# Side-chain substitutions in a nanobody against a TIGR01244 family phosphatase

The target is a TIGR01244 family phosphatase from *Aurantiacibacter*.

Target sequence: MEPTKLSETLSVAGQVTAEEVEQLAEAGFKSIICNRPDDEEPGQPDFADIAAAAQAQGMEVRHIPVDAMHPVEMQKDEFARALAEMPAPVLAYCRTGNRCTMLHHAVSG

Starting nanobody, numbered sequentially like the target: QVKLEESGGGSVQAGGSLRLSCAASGHTSGIEGVGWFRQVPGKEREGVARIFIRKGSTWYADSVRDRFTISQDNAKNTVYLQMNSLKLEDTAIYYCTLLGFNGPLDLIVPLVWGQGTQVTVSS

In silico complex, binder last:
Amino acid sequence: MEPTKLSETLSVAGQVTAEEVEQLAEAGFKSIICNRPDDEEPGQPDFADIAAAAQAQGMEVRHIPVDAMHPVEMQKDEFARALAEMPAPVLAYCRTGNRCTMLHHAVSG
Amino acid sequence: QVKLEESGGGSVQAGGSLRLSCAASGHTSGIEGVGWFRQVPGKEREGVARIFIRKGSTWYADSVRDRFTISQDNAKNTVYLQMNSLKLEDTAIYYCTLLGFNGPLDLIVPLVWGQGTQVTVSS
């Protein structure tokens, strides 16, 4: 997968795999935020598996899902706090990166 | 044309139980889940519970965790919300909704809303 840089400290991407987490660590990312709820689609990696892979690489990881029950406006303050607290650079991911981008715009506005 | 038929609302004393039903007809592809929302007059509509149809994965708001259970009966194309140990603050209009991907947003959103059913909890 190819991250898209949105700021000095934040890049976004679509769904990552546990193997790709190692590549993110090698690229210098220190933190991962998942903006996707579990079980949206068949074959979707569980957040727990991504989190385990991130922790094995010494990365911090948080789950801040955006979905029908948790729209962007509800999640934006937690996302902003995560970006302020977690070691940079941060990779945020969801299904395609669009939810992460919407969150970035909501906190940057 | 998709139609949602909600039932099971009504009045109950605190500590009691109700079971809400949401029966869907005419809907087919693109639905990933079913959700329940509730609204107290003068407040924003809030999510209560949802179930993703394929895996049966559930989510509950903290205010209802361990008291409410969402379940599905695939043979009847119906989703239920079992509400136990009801409290005064559970009084609201309850809406079921069909959840699916919005193509441009690439986000699961409510696509179809029921008309709502009143739940009233009294002391």

Every structure and binding outcome described here is computed, and none has been measured.

## 1. Phe52 to Tyr and Phe101 to Tyr

In the binder's CDR2, Phe52 rests against target Asp39 and Glu40, while Phe101 in CDR3 meets target Glu40, Glu41 and Arg95. Following their replacement by tyrosine, the nanobody is predicted to bind more strongly, and this design becomes the parent.

Tyr52 keeps the same partners, Tyr101 retains only Arg95, and binder Asp106 gains a hydrogen bond to the backbone of target Thr96. Hydroxyl groups may suit this polar surface, but neither can be credited alone.

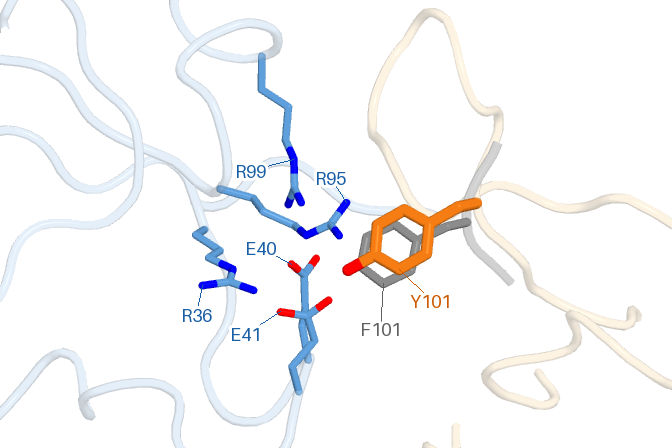
Phe101 to Tyr near target Glu40, Glu41 and Arg95, with the old side chain gray, the new one orange and target residues blue. In every panel, a dashed line is a polar contact in that particular model; the text goes by what most predictions agree on, which may be fewer bonds.

## 2. Glu32 to Ile and Arg54 to Tyr

Binder Glu32, in CDR1, has no stable target contact, and Arg54, in CDR2, lies against target Pro42. The prediction flags a gain in affinity, and both substitutions pass into the parent.

Ile32 grazes target Glu40, and Tyr54 covers Glu41 as well as Pro42. Binder Arg50 and Tyr52 now engage target Asp67, through a salt bridge and a hydrogen bond respectively, although some contacts elsewhere lapse. Removing a negative charge near an acidic loop may help, as may laying a ring against proline.

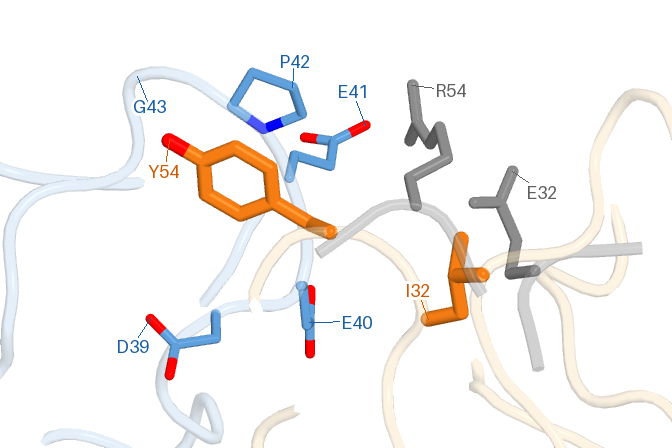
Arg54 to Tyr and Glu32 to Ile, with target residues Asp39 to Gly43.

## 3. Tyr52 to Ile and Ile108 to Met

Binder Tyr52 touches target Pro37 and Glu40 and hydrogen-bonds to Asp67. Ile108, in CDR3, contacts target Glu40, Asp67 and Arg99 and pairs backbone to backbone with Ala68. With the substitutions introduced, predicted affinity falls sharply, so the parent stands.

Ile52 only brushes target Asp39, while Met108 keeps just Asp67 and the backbone pairing. Binder Arg50 loses its salt bridge. Isoleucine probably lacks the reach of a ring at 52, though methionine may share the cost.

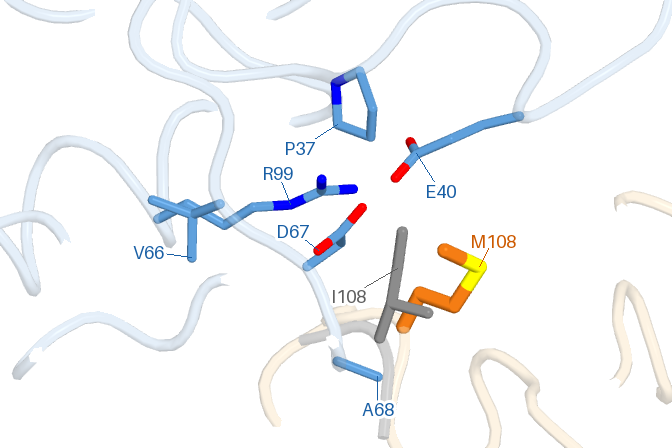
Ile108 to Met among target Glu40, Asp67, Ala68 and Arg99.

## 4. Tyr54 to Arg and Asp106 to Gly

Binder Tyr54 covers target Glu41 and Pro42. Asp106, in CDR3, forms salt bridges with target Arg95 and Arg99 and a hydrogen bond with Thr96. The modelled effect is a far looser hold on the target, and the pair is discarded.

No reliable bound structure emerges. Because earlier designs accommodate Arg54, the likelier cause is the removal of a carboxylate from between the target's arginines.

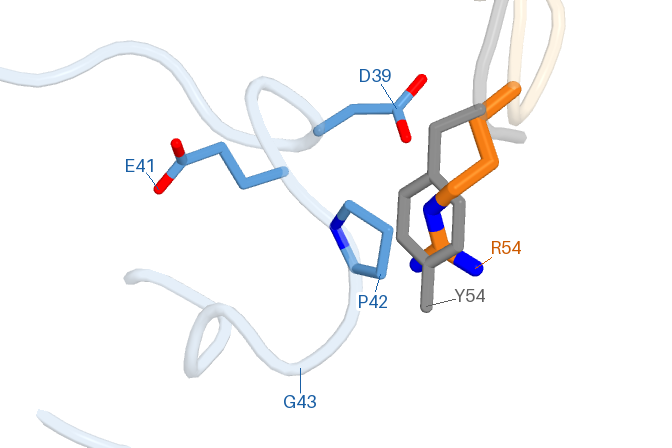
Tyr54 to Arg beside target Glu41 and Pro42.

## 5. Arg50 to Tyr and Tyr101 to Lys

Binder Arg50, in CDR2, bridges to target Asp67 and touches Met69. Tyr101 now hydrogen-bonds to target Glu40 and lies along Glu41 and Arg95. Once the substitutions are made, the predicted interaction weakens greatly, and the parent is retained.

The complex cannot be modelled with confidence, so any explanation is tentative. Lysine lacks a flat packing face and could repel target Arg95, while a rigid ring may fit poorly at 50.

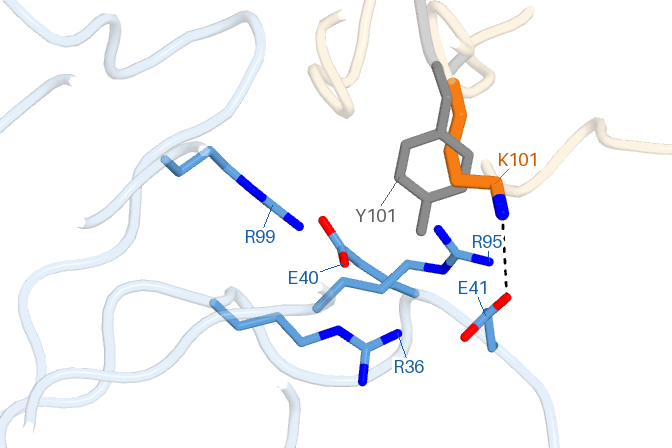
Tyr101 to Lys near target Glu40, Glu41 and Arg95.

## 6. Leu105 to Thr and Ile108 to Phe

Binder Leu105, in CDR3, hydrogen-bonds through its backbone to target Asn98, and Ile108 sits among target Glu40, Asp67 and Arg99. The direction of predicted binding is downward, and neither substitution is kept.

Thr105 preserves the bond, which needs no particular side chain. Phe108 loses target Arg99, as does the backbone of binder Asp106, and the Arg50 salt bridge disappears. The bulky ring may displace its neighbours.

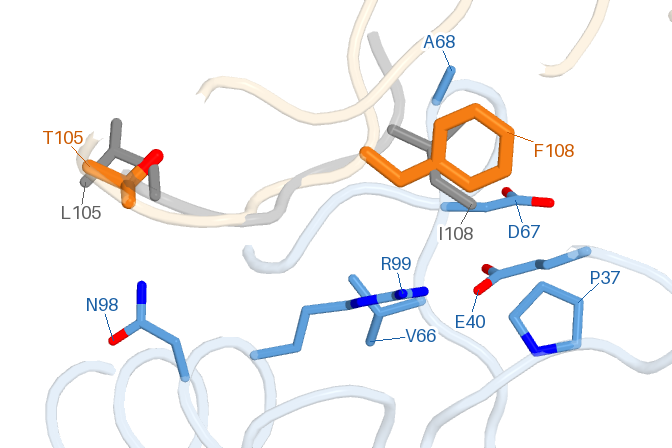
Ile108 to Phe and Leu105 to Thr, with target Glu40, Asp67, Asn98 and Arg99.

## 7. Asp106 to Glu and Leu107 to Ile

Binder Asp106 engages target Arg95, Thr96 and Arg99, and Leu107 leans on Arg99 and Met102 in a target helix. Following these conservative substitutions, the nanobody is expected to bind more weakly, so the parent remains.

Ile107 keeps both partners. Glu106 still bridges to Arg95 but loses its bonds to Thr96 and Arg99, suggesting that length matters here as well as charge.

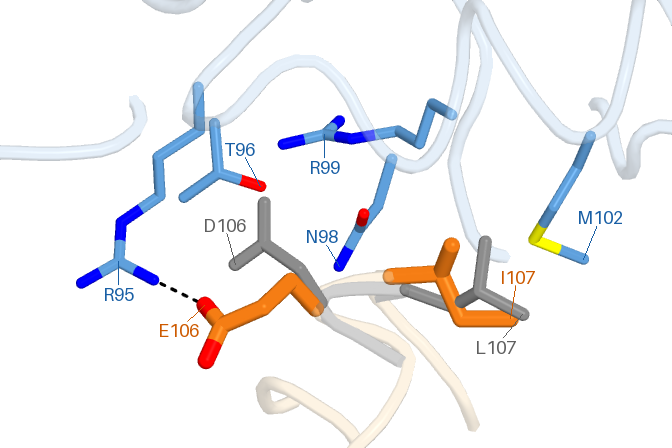
Asp106 to Glu and Leu107 to Ile against target Arg95, Thr96, Arg99 and Met102.

## 8. Arg50 to Phe and Ile108 to His

Binder Arg50 and Ile108 both meet target Asp67, the former through a salt bridge. The calculation flags a large loss of affinity, and the pair is dropped.

His108 hydrogen-bonds to target Glu40 and the Ala68 backbone, and Phe50 retains only Met69. Binder Phe37 loses Met69, and Lys55 switches its salt bridge from target Asp39 to Asp46. The new rings may crowd the interface enough to outweigh the added bonds.

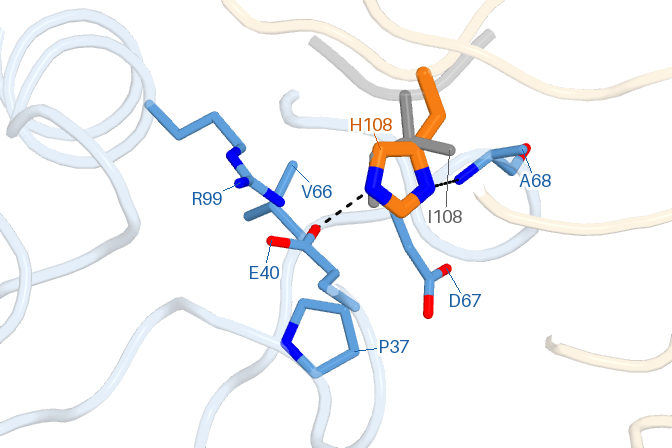
Ile108 to His beside target Glu40, Asp67 and Ala68.

## 9. Lys55 to His and Asp106 to Asn

Binder Lys55, in CDR2, forms a salt bridge with target Asp39, as Asp106 does with Arg95 and Arg99. With both replaced, computed affinity falls steeply, and the parent is unchanged.

His55 still touches Asp39, and Asn106 hydrogen-bonds to Arg95 and Thr96, but the salt bridges are gone at both positions. Similar shape apparently cannot replace charge, although the two losses cannot be separated.

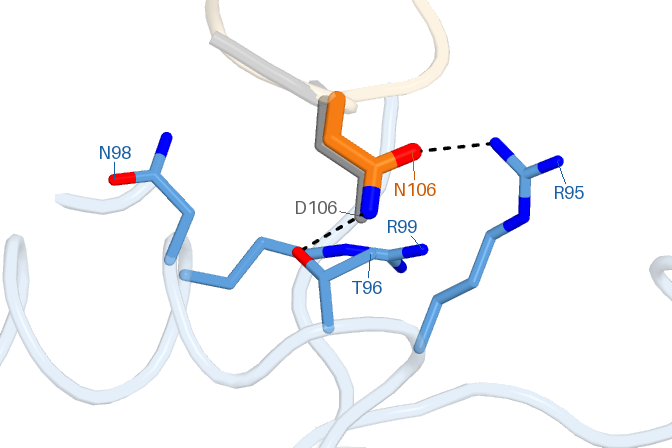
Asp106 to Asn near target Arg95, Thr96 and Arg99.

## 10. Leu107 to Trp and Pro110 to Ile

In the binder's CDR3, Leu107 contacts target Arg99 and Met102, while Pro110 only skims Ala68. The predicted hold becomes much looser, and both substitutions are rejected.

The new residues keep those partners, but binder Leu99 loses target Ala68 and binder Ile108 loses target Arg99. Added bulk, or the loss of proline's rigidity, may distort CDR3.

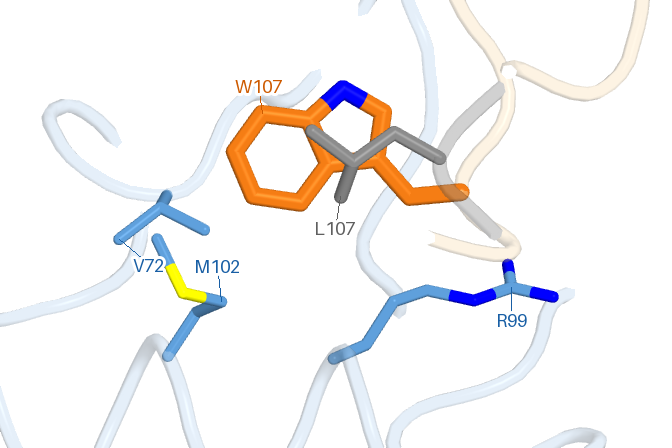
Leu107 to Trp against target Val72, Arg99 and Met102.

## 11. Tyr54 to Phe and Tyr101 to Trp

Binder Tyr54 and Tyr101 both touch target Glu41, with Tyr101 also hydrogen-bonded to Glu40. Once the rings are exchanged, the modelled interaction weakens markedly, leaving the parent in place.

Phe54 spreads across target Asp39 to Pro42, whereas Trp101 loses Glu41 and the hydrogen bond. Binder Lys55 again trades its Asp39 bridge for Asp46. Tryptophan may be too large, or the hydroxyl at 54 may matter.

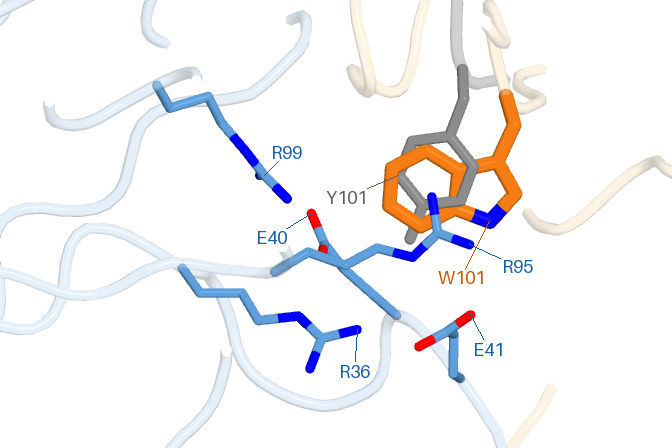
Tyr101 to Trp near target Glu40, Glu41 and Arg95.

## 12. Arg50 to Met and Ile108 to Asn

Binder Arg50 contacts target Asp67 and Met69, and Ile108 offers a nonpolar side chain to target Glu40, Asp67 and Arg99. Predicted binding moves in no clear direction, so the parent is kept.

Met50 retains Met69 without the salt bridge, and Asn108 adds hydrogen bonds to target Glu40 and the Ala68 backbone. These gains may offset the loss. A flexible chain at 50 and a compact polar group at 108 appear acceptable together.

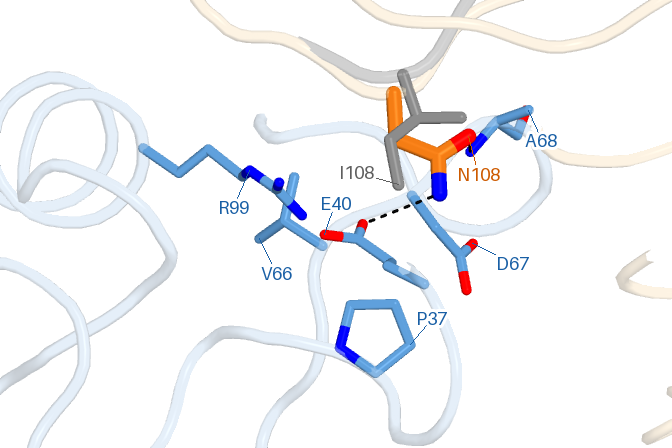
Ile108 to Asn beside target Glu40, Asp67 and Ala68.

## 13. Tyr52 to Arg and Ile108 to Leu

Binder Tyr52 and Ile108 each contact target Glu40 and Asp67. Following their replacement, the nanobody is predicted to bind far more weakly, and the parent stays.

There is no dependable complex to inspect. Arginine might seem suited to these acidic neighbours, but this result and step 3 suggest that position 52 needs a ring. Both steps also alter 108, so the inference is uncertain.

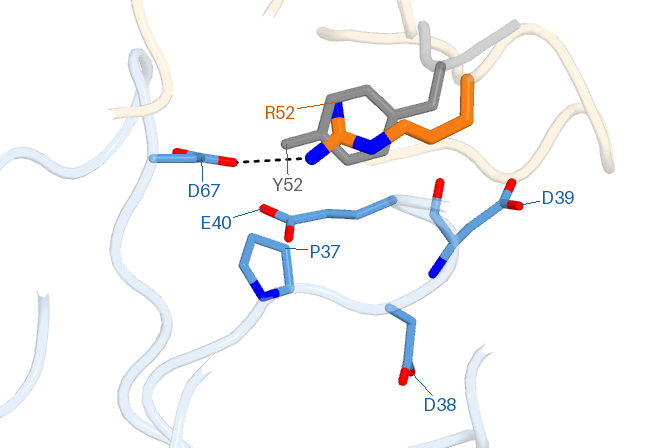
Tyr52 to Arg near target Pro37, Asp39, Glu40 and Asp67.

## 14. Tyr101 to Phe and Ile108 to Glu

Binder Tyr101 hydrogen-bonds to target Glu40, and Ile108 sits between target Glu40, Asp67 and Arg99. The prediction flags an affinity gain, and this design becomes the parent.

Phe101 lies against target Glu40, Glu41 and Arg95 without the hydrogen bond. Glu108 keeps the backbone pairing with target Ala68 and gains a further bond to that backbone. Yet it approaches the like charges of Glu40 and Asp67, and binder Arg50 and Tyr52 lose their bonds to Asp67. The contacts do not readily explain the gain.

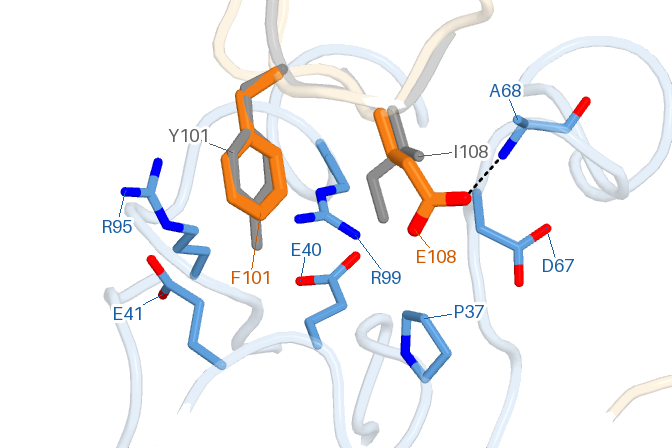
Ile108 to Glu and Tyr101 to Phe, with target Glu40, Asp67, Ala68 and Arg95.

## 15. Phe101 to Ser and Val109 to Ser

Binder Phe101 spans target Glu40, Glu41 and Arg95, while Val109, also in CDR3, lightly touches Ala68. With serine at both positions, predicted affinity falls substantially, and the pair is set aside.

Ser101 only grazes Arg95, and Ser109 has no stable contact. The nanobody shifts, restoring bonds to target Asp67 but breaking those from binder Asp106 to Arg95 and Thr96. The ring at 101 probably helps to seat CDR3.

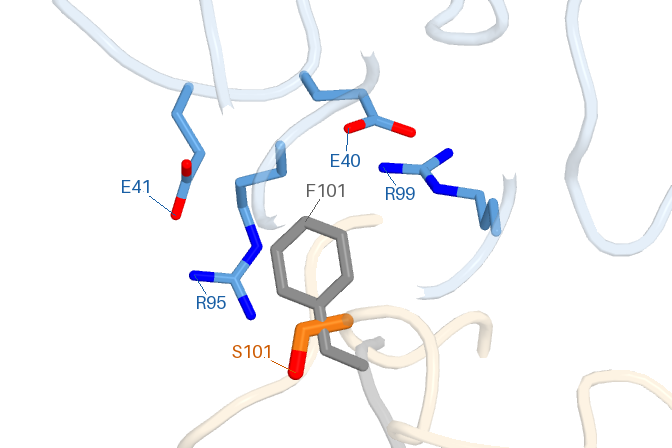
Phe101 to Ser near target Glu40, Glu41 and Arg95.

## 16. Gly35 to Asp and Tyr54 to Pro

Binder Gly35, in CDR1, has marginal contact with target Met69, and Tyr54 covers target Glu41 and Pro42. The computed hold is far looser, and neither substitution is adopted.

No credible bound arrangement is found. Aspartate may intrude charge beside the methionine, and proline may bend CDR2 while removing the aromatic surface.

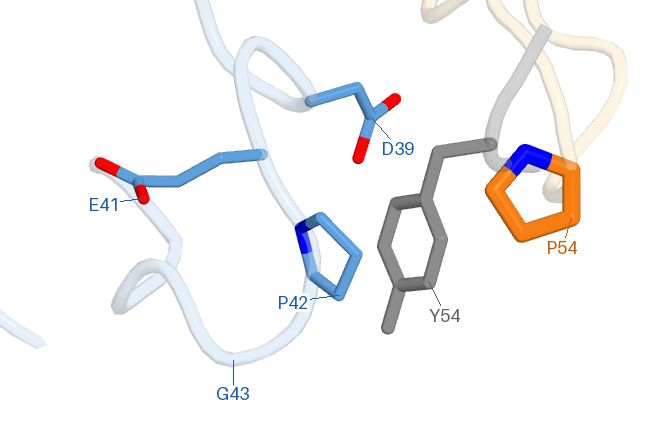
Tyr54 to Pro beside target Glu41 and Pro42.

## What the predictions favor

The best design comes from step 14 and carries Glu32 to Ile, Phe52 to Tyr, Arg54 to Tyr and Ile108 to Glu. It is predicted to bind far better than the starting nanobody, with a confidently modelled interface.

Final sequence: QVKLEESGGGSVQAGGSLRLSCAASGHTSGIIGVGWFRQVPGKEREGVARIYIYKGSTWYADSVRDRFTISQDNAKNTVYLQMNSLKLEDTAIYYCTLLGFNGPLDLEVPLVWGQGTQVTVSS

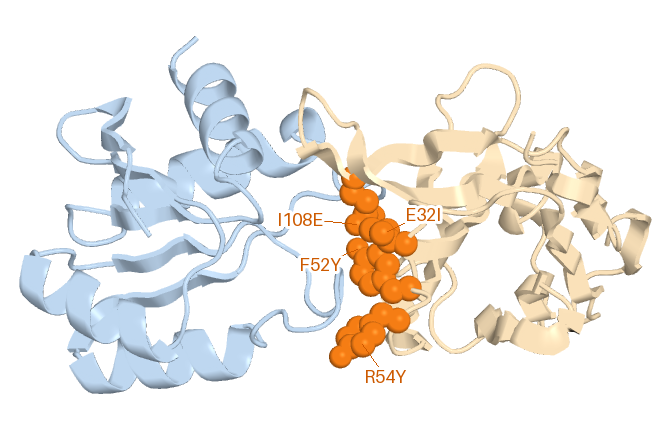
The final complex, with the target pale blue, the binder pale orange and side chains that differ from the start as orange spheres.

The predictions favor an aspartate at binder position 106, facing target Arg95, Thr96 and Arg99. Along the target's acidic loop, they favor tyrosines at binder 52 and 54 and phenylalanine or tyrosine at 101, with binder Lys55 and Ser57 securing target Asp39. Binder Phe37, Arg50 and Trp59 surround target Met69, and Leu107 meets target Met102. Binder 108 pairs with the backbone of target Ala68 and accepts glutamate or asparagine, while a salt bridge to target Asp67 appears dispensable.

Because substitutions come in pairs, individual preferences remain inferences. The predictions argue against lengthening or neutralizing binder Asp106, removing the rings at 52 or 101, placing rings at 50 or 108, and introducing tryptophan at 101 or 107.